# Editing a nanobody against cytochrome c

The surface this nanobody covers on cytochrome c from Cytophagaceae is built from loops and adjoining helices. It combines nonpolar side chains, including a proline-rich stretch, with charged ones.

Target sequence: MKTISKFIMTVALGVAAFGFEAKAEDFPADIKPLMQKYTCFACHKVDARLVGPAYKDVAKKKYSVDKIVALIAKPQPSNWPGYPPMAPMTNVPKEDAVKLAKYIISLK

Starting nanobody: QVQLQESGGGLVQPGGSLRLSCAASGDFSSSNVVGWYRQAPGHQRELVAVKPSERYIFYTESVKGRFTISRDNARKMVYLQMNSLKPEDTAVYYCNALKLLPGTSRSDAVDYWGQGTQVTVSS

Predicted starting complex, target first:
């Protein structure tokens, strides 16, 4: 229960000045930096809901790569009733969006 | 249950500042994800800022560097500091708290919304 140094644990910890550590995600080496760069972890987890749907639930929609690329730039909140609207991510270049989309659709 | 009440809206000149407050009551805790959304006339509600933890914060691009979300868990308060306000920021601003349900790898959660507070930036 003492110091937590580098990673988000899954439980709420004491109010000490240490930060809430991110749980390490099992991402491919080329995907983790993109998820960090575009702040995807603020709203998404792989296995569970946060603000937005779990990426595994997105994969279950069976979207094409092109569809996910389009939805990153112009989200359609009606696809996810009961979730707050996602902000358009127009700052994600198409090349990076394609890599992210291929990863997302690969999830089971 | 969680109840949210916003305050601090008003009329301000371009370049000015406002601080929105959101008082939470009921079963509000540090485990709730907090956020601010806004809705301008003729537009759908849009995300402004969301703070899922002490470390992670997201801001929509149009407000980055100008707005700051924060919270005070002891007082059950959520804040939005808005600086360098522009006419495009005119909207009703809504406080949001999200309660994730235990064991959910599914879409199970409860959103709580305040009534909104009007922010008007004169043109």

Every structure here is computed, and the effect of each edit is inferred from the modelled interface rather than measured. Numbering runs sequentially along each chain, without an antibody numbering scheme. Edited residues always belong to the binder. Each variant is built on and compared with the template, the best design so far.

## Contacts in CDR2 and CDR3

Q: Pro52 in CDR2 rests on target Ala42, and Leu100 in CDR3 on target Leu50. Could tryptophan in place of both give a tighter hold?

A: No, the predicted hold is looser, and no reliable pose emerges. The bulky rings may crowd the interface, but neither edit can be blamed individually.

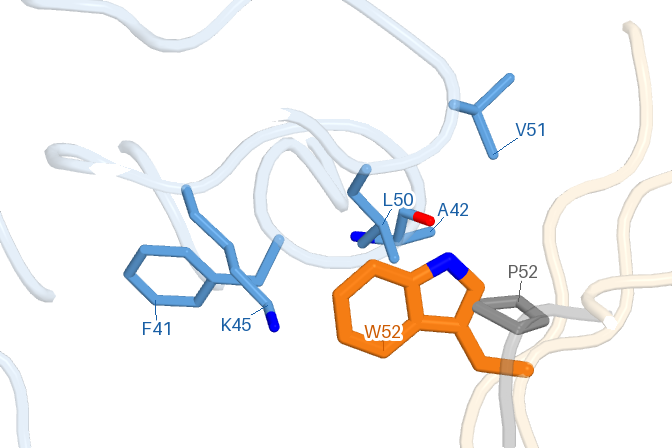
Tryptophan in place of Pro52, overlaid on the template's pose near target Phe41, Ala42 and Leu50, with the old side chain gray, the new one orange and target residues blue. In every panel, a dashed line is a polar contact in that particular model; the description keeps to bonds found in a majority of the models.

Q: Ser105 in CDR3 makes no lasting contact with the target. How does tryptophan in its place alter the interaction?

A: The modelled interaction is diminished, and the binder's placement becomes uncertain. Contacts do not explain this, though the loop's shape may depend on a small polar residue here.

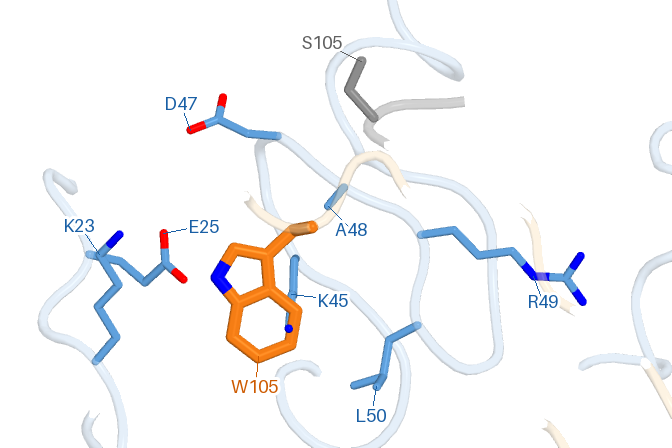
Tryptophan in place of Ser105, overlaid on the template's pose near target Lys45, Asp47 and Arg49.

Q: Does valine in place of Leu100, which lies against target Leu50, enhance binding?

A: No, predicted binding is about the same, so the template stays. Valine only grazes target Arg49, while binder Asp111 gains a salt bridge to that arginine. Leucine's packing seems dispensable, or the bridge compensates.

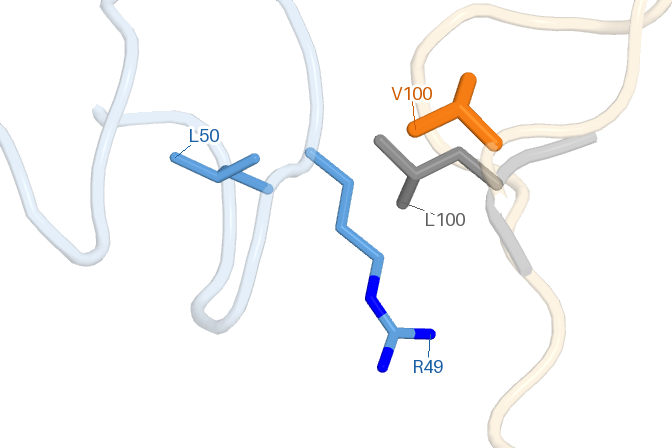
Valine in place of Leu100, with target Arg49 and Leu50.

Q: Leu98 in CDR3 sits against target Val51. With glutamate in its place, does the binder bind more or less avidly?

A: Less avidly, the model suggests, and it finds no convincing pose. Burying a carboxylate against a nonpolar side chain probably strips away its water and offers nothing in return.

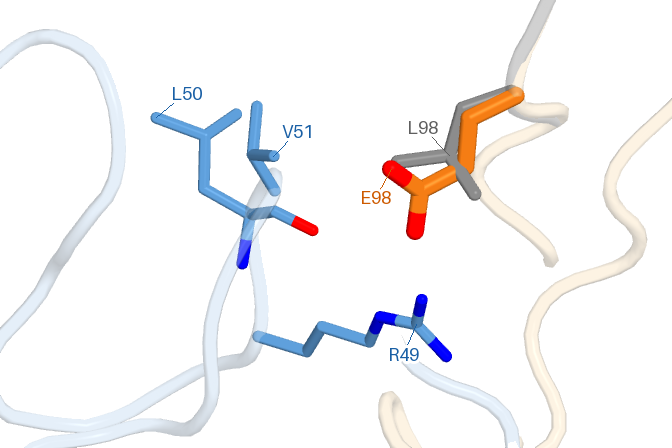
Glutamate in place of Leu98, overlaid on the template's pose near target Arg49, Leu50 and Val51.

Q: Does glutamine in place of Leu100, the neighbor of target Leu50, make the binder stick better?

A: Yes, predicted binding improves, and this variant becomes the template. Gln100 still leans on Leu50 and adds hydrogen bonds to target Lys45 and the backbone of target Arg49. Binder Leu98 gains contact with Leu50, and binder Asp111 pairs with Arg49. That salt bridge also appears with valine, so the likelier source of the gain is glutamine's amide, which reaches polar partners beside the nonpolar patch.

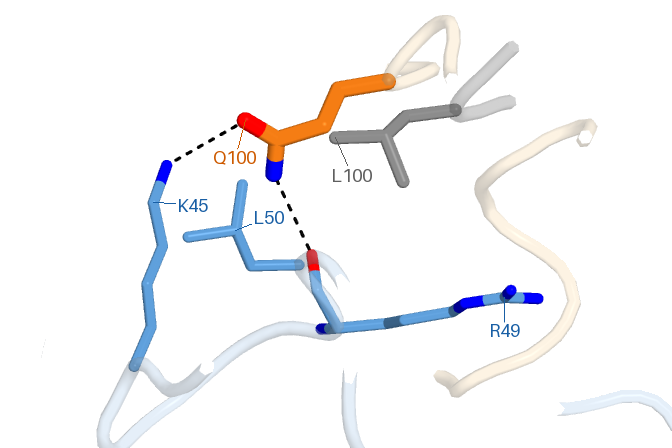
Glutamine in place of Leu100, with target Lys45, Arg49 and Leu50.

## The CDR3 loop and its neighbors

Q: Val33 in CDR1 brushes target Leu50 and Val51, and Arg106 in CDR3 brushes target Arg49 and Asp57. Could phenylalanine in place of Val33, with glutamine in place of Arg106, tighten the hold?

A: No, the predicted hold is far looser, with no dependable pose. The ring may be too large for its space, or the lost charge may matter; this variant cannot separate them.

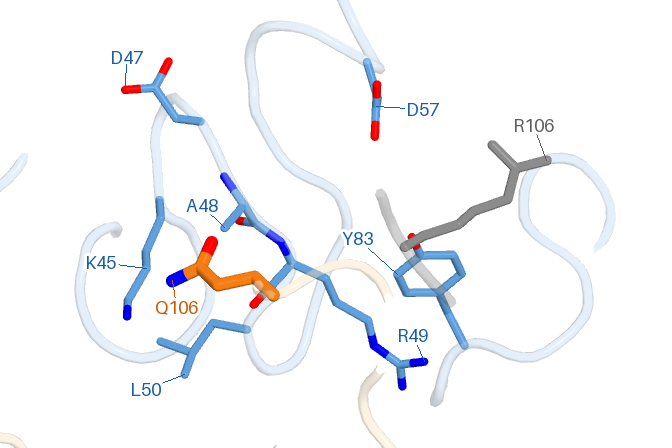
Glutamine in place of Arg106, overlaid on the template's pose near target Asp47, Arg49 and Asp57.

Q: Ser105 has no stable target partner, while Ala109 in CDR3 rests on target Arg49. How do proline in place of Ser105 and glycine in place of Ala109 alter the interaction?

A: The computed interaction is diminished. Pro105 finds no partner either, and Gly109 only skims Arg49. Binder Tyr56 gains contact with target Phe41, but binder Gln100 loses its hydrogen bond to target Lys45. Proline restricts a backbone and glycine loosens it, so either could disturb CDR3.

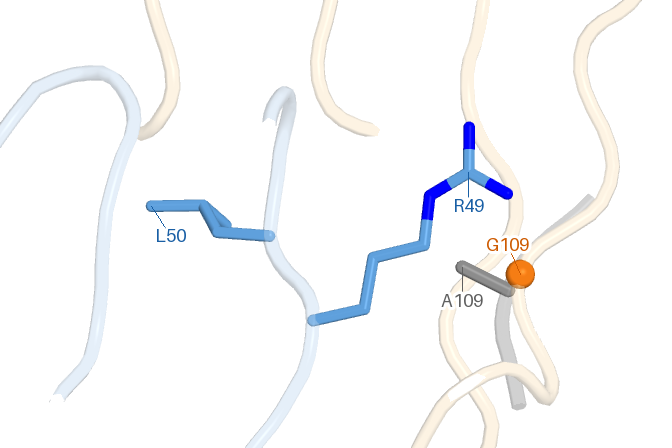
Glycine in place of Ala109, with target Arg49 and Leu50.

Q: Binder Val50 in CDR2 lightly touches target Ala42, Cys43 and Val51. Does isoleucine in its place enhance binding?

A: No, it reduces predicted binding and leaves the pose unresolved. Light contact need not mean spare room, and even one extra carbon may be too much here.

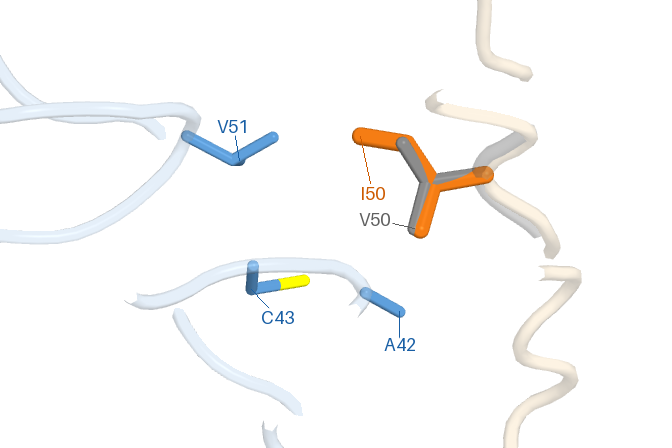
Isoleucine in place of binder Val50, with target Ala42, Cys43 and Val51.

Q: With valine in place of Ser105, which has no regular contact with the target, does the binder bind more or less avidly?

A: Much less avidly, by prediction, and no trustworthy pose remains. Valine is fairly small, so bulk alone cannot explain the results at this position. Serine's hydroxyl or backbone freedom may support the loop, though the contacts offer no evidence.

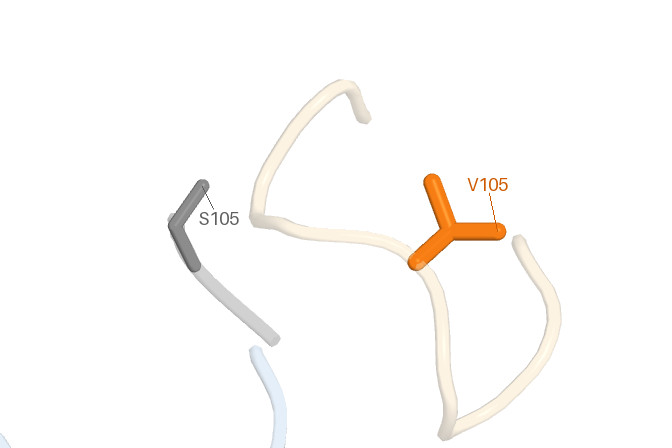
Valine in place of Ser105, overlaid on the template's pose, with no target residue near enough to draw.

## Around target Ala42, Leu50 and Arg49

Q: Pro52 lies against target Ala42. Does leucine in its place make the binder stick better?

A: No, predicted binding is far worse, and the model cannot settle on a pose. Leucine may give up proline's backbone constraint without supplying a compensating interaction.

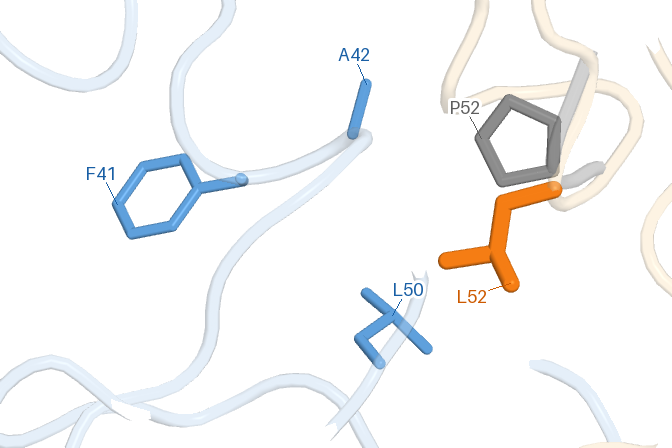
Leucine in place of Pro52, with target Phe41, Ala42 and Leu50.

Q: In this template Leu98 contacts target Leu50. Could lysine in its place give a tighter hold?

A: No, the modelled hold is far looser, without a credible pose. Both charges now fare poorly here, which suggests that the target's Leu50 and Val51 need a nonpolar partner.

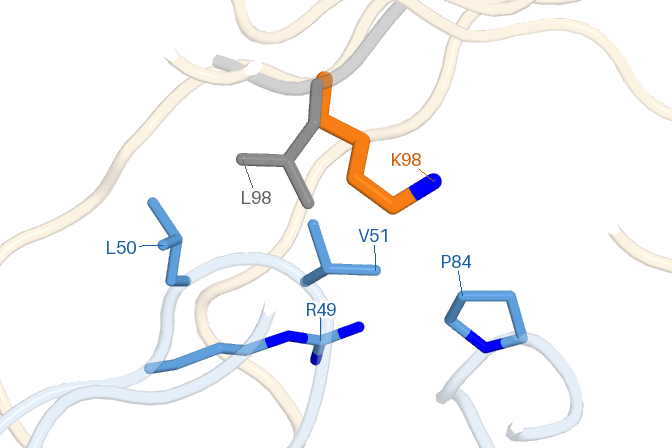
Lysine in place of Leu98, with target Arg49, Leu50, Val51 and Pro84.

Q: Thr104 in CDR3 makes no consistent target contact. How does serine in its place alter the interaction?

A: It leaves the predicted interaction essentially unaltered, and the edit is not kept. Serine also stays clear of the target, and retaining the hydroxyl probably makes this a mild change.

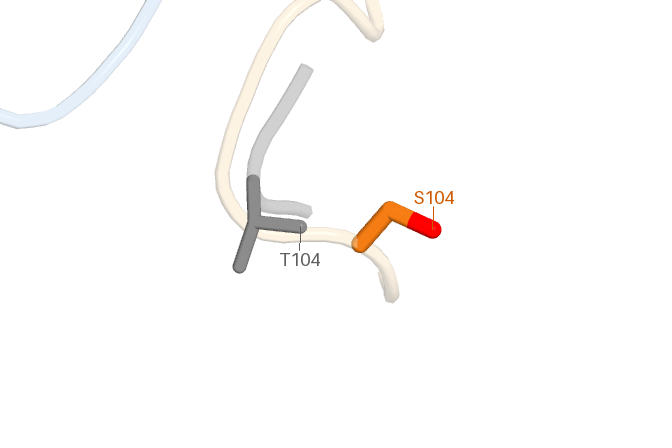
Serine in place of Thr104, with the template overlaid on the variant's pose and no target residue near enough to draw.

Q: Does valine in place of Leu98, which presses on target Leu50, enhance binding?

A: No, computed binding is about the same, and leucine stays. Val98 hardly reaches Leu50, while binder Val50 settles against target Cys43. Nonpolar character seems to matter more than exact length at position 98.

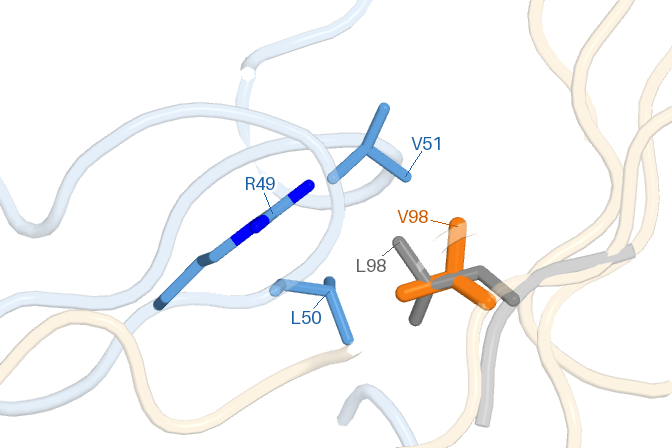
Valine in place of Leu98, with target Arg49, Leu50 and Val51.

Q: Pro52 meets target Ala42, while Asp111 in CDR3 forms a salt bridge with target Arg49 and rests on target Pro84. With leucine in place of Pro52 and glutamate in place of Asp111, is binding more or less avid?

A: Far less avid, the prediction says, with no firm placement. Leucine alone does similar damage, so this says little about glutamate beyond its failure to rescue the variant.

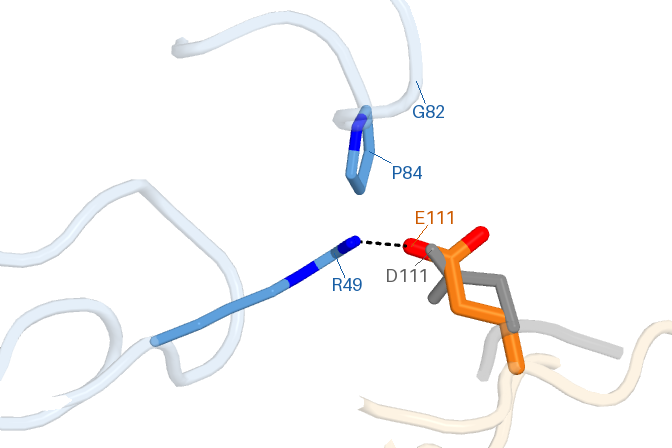
Glutamate in place of Asp111, with target Arg49, Gly82 and Pro84.

Q: Does arginine in place of Pro52, next to target Ala42, make the binder stick better?

A: Yes, predicted binding improves greatly, and this variant becomes the template. Arg52 hydrogen-bonds to the backbone of target Phe41 and lies along target Ala42 and Leu50. Binder Val33 closes on Leu50, and binder Val50 on target Ala42 and Cys43. Arginine's long stem can pack while its tip bonds to backbone, which leucine's side chain cannot do. That apparently outweighs the like charge of nearby target Lys45.

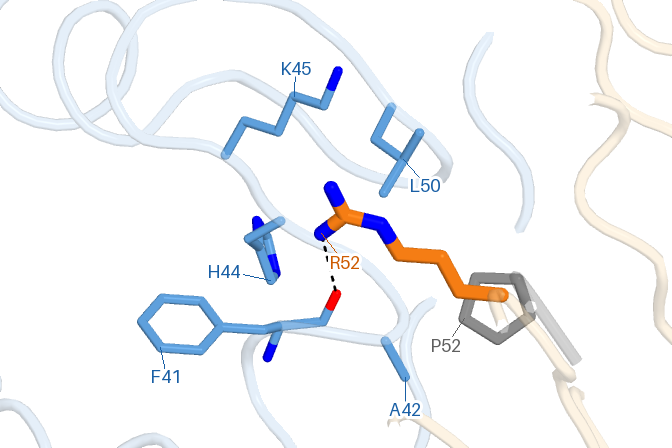
Arginine in place of Pro52, with target Phe41, Ala42, Lys45 and Leu50.

## The nonpolar patch and its borders

Q: Val33 now rests on target Leu50, and Ala109 on target Arg49. Could isoleucine in place of Val33, with glycine in place of Ala109, tighten the hold?

A: No, the predicted hold is looser. Ile33 reaches target Leu50 and Val51, but Gly109 loses steady contact. Binder Val50 leaves target Ala42, and binder Gln100 loses its bond to target Lys45. That bond disappears in both Gly109 variants, hinting that alanine steadies CDR3, although glycine is never tested alone.

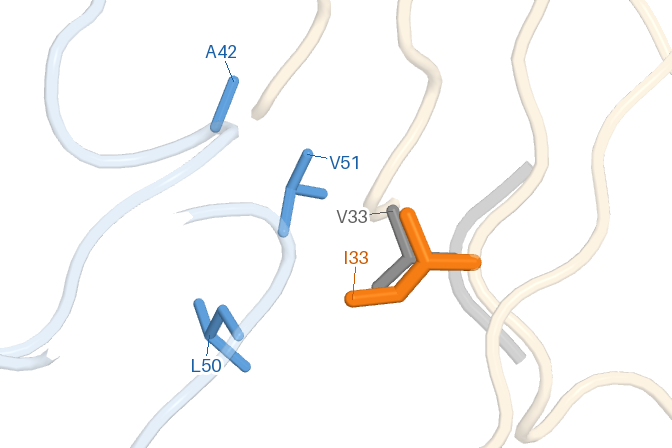
Isoleucine in place of Val33, with target Ala42, Leu50 and Val51.

Q: Tyr56 in CDR2 covers target Phe41 and Ala42, while Asp111 pairs with target Arg49 and touches target Pro84. How do arginine in place of Tyr56 and asparagine in place of Asp111 alter the interaction?

A: The modelled interaction is enhanced, and both edits enter the template. Arg56 keeps tyrosine's partners, and Asn111 stays on Pro84 without the salt bridge. Binder Arg106 comes near the like charge of target Lys60. These contacts do not explain the gain, and neither edit can take sole credit.

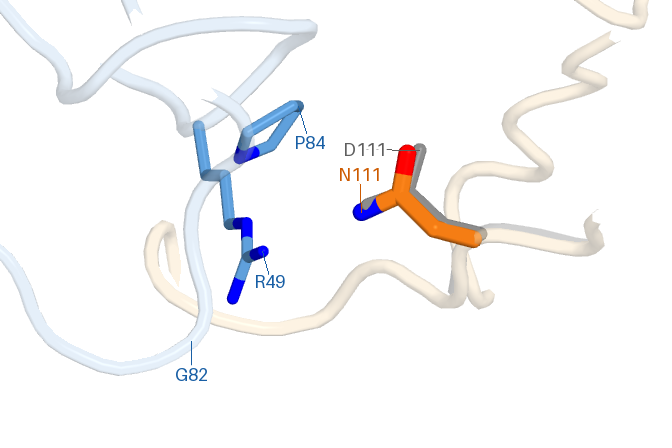
Asparagine in place of Asp111, with target Arg49, Gly82 and Pro84.

Q: Arg106 lies on target Asp47 and forms a salt bridge with target Asp57, close to target Lys60; Asn111 rests on target Pro84. Does glutamine in place of Arg106, with leucine in place of Asn111, enhance binding?

A: No, predicted binding is about the same, so neither edit is kept. Gln106 only brushes target Arg49 and Asp57, and Leu111 stays on Pro84. Binder Val33 gains contact with target Val51 as binder Leu98 loses it. Losing both an attraction and a repulsion at position 106 may roughly balance out.

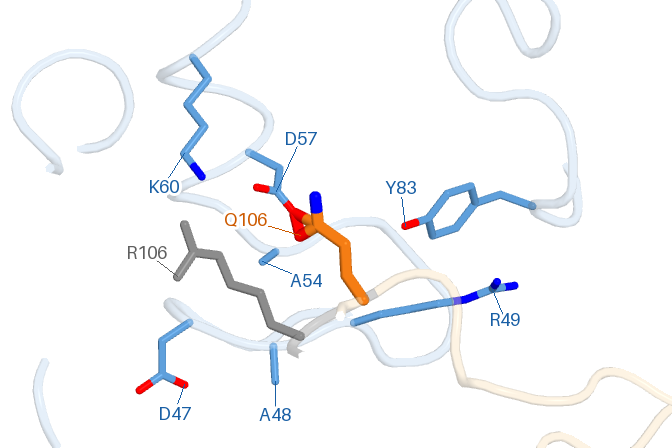
Glutamine in place of Arg106, with target Asp47, Arg49, Asp57 and Lys60.

## The resulting interface

The best design carries arginine in place of both Pro52 and Tyr56, glutamine in place of Leu100 and asparagine in place of Asp111. Its interface is modelled with confidence, and its predicted binding is far better than the starting nanobody's.

Final nanobody: QVQLQESGGGLVQPGGSLRLSCAASGDFSSSNVVGWYRQAPGHQRELVAVKRSERRIFYTESVKGRFTISRDNARKMVYLQMNSLKPEDTAVYYCNALKQLPGTSRSDAVNYWGQGTQVTVSS

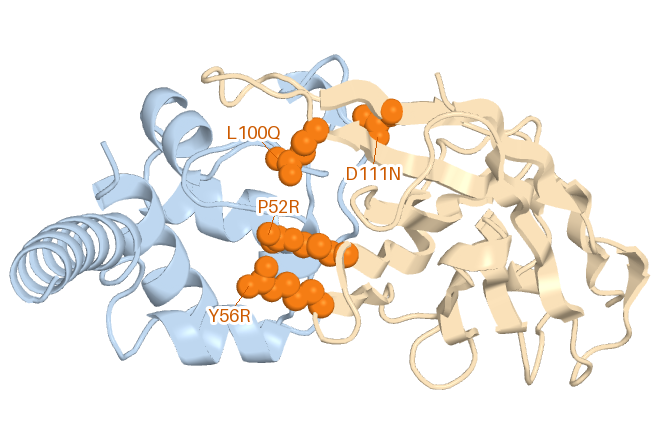
The final complex, with the target pale blue, the binder pale orange and side chains that differ from the start as orange spheres.

## What this target wants

The predictions favor nonpolar cover over target Leu50, Val51 and Cys43, supplied by binder Val33, Val50 and Leu98, with valine tolerated at 98. Beside that patch, they favor long side chains that both pack and hydrogen-bond: binder Arg52 to the backbone of target Phe41, and binder Gln100 to target Lys45 and the Arg49 backbone. Binder Arg56 and Asn111 are favored as a pair, and a salt bridge to target Arg49 appears optional.

Other contacts remain in the model but are never edited. Binder Tyr37 and Trp113 meet target Pro84, binder Leu47 and Phe58 meet target Ala87, and binder Glu61 bonds to target Asn91.

On the binder, the predictions argue against charge at 98, leucine at 52, isoleucine at 50 and nonpolar replacements for Ser105, even though that serine makes no steady contact. Larger residues at 33, glycine at 109 and tryptophan at 52 or 100 also look unfavorable, but only on the evidence of paired edits.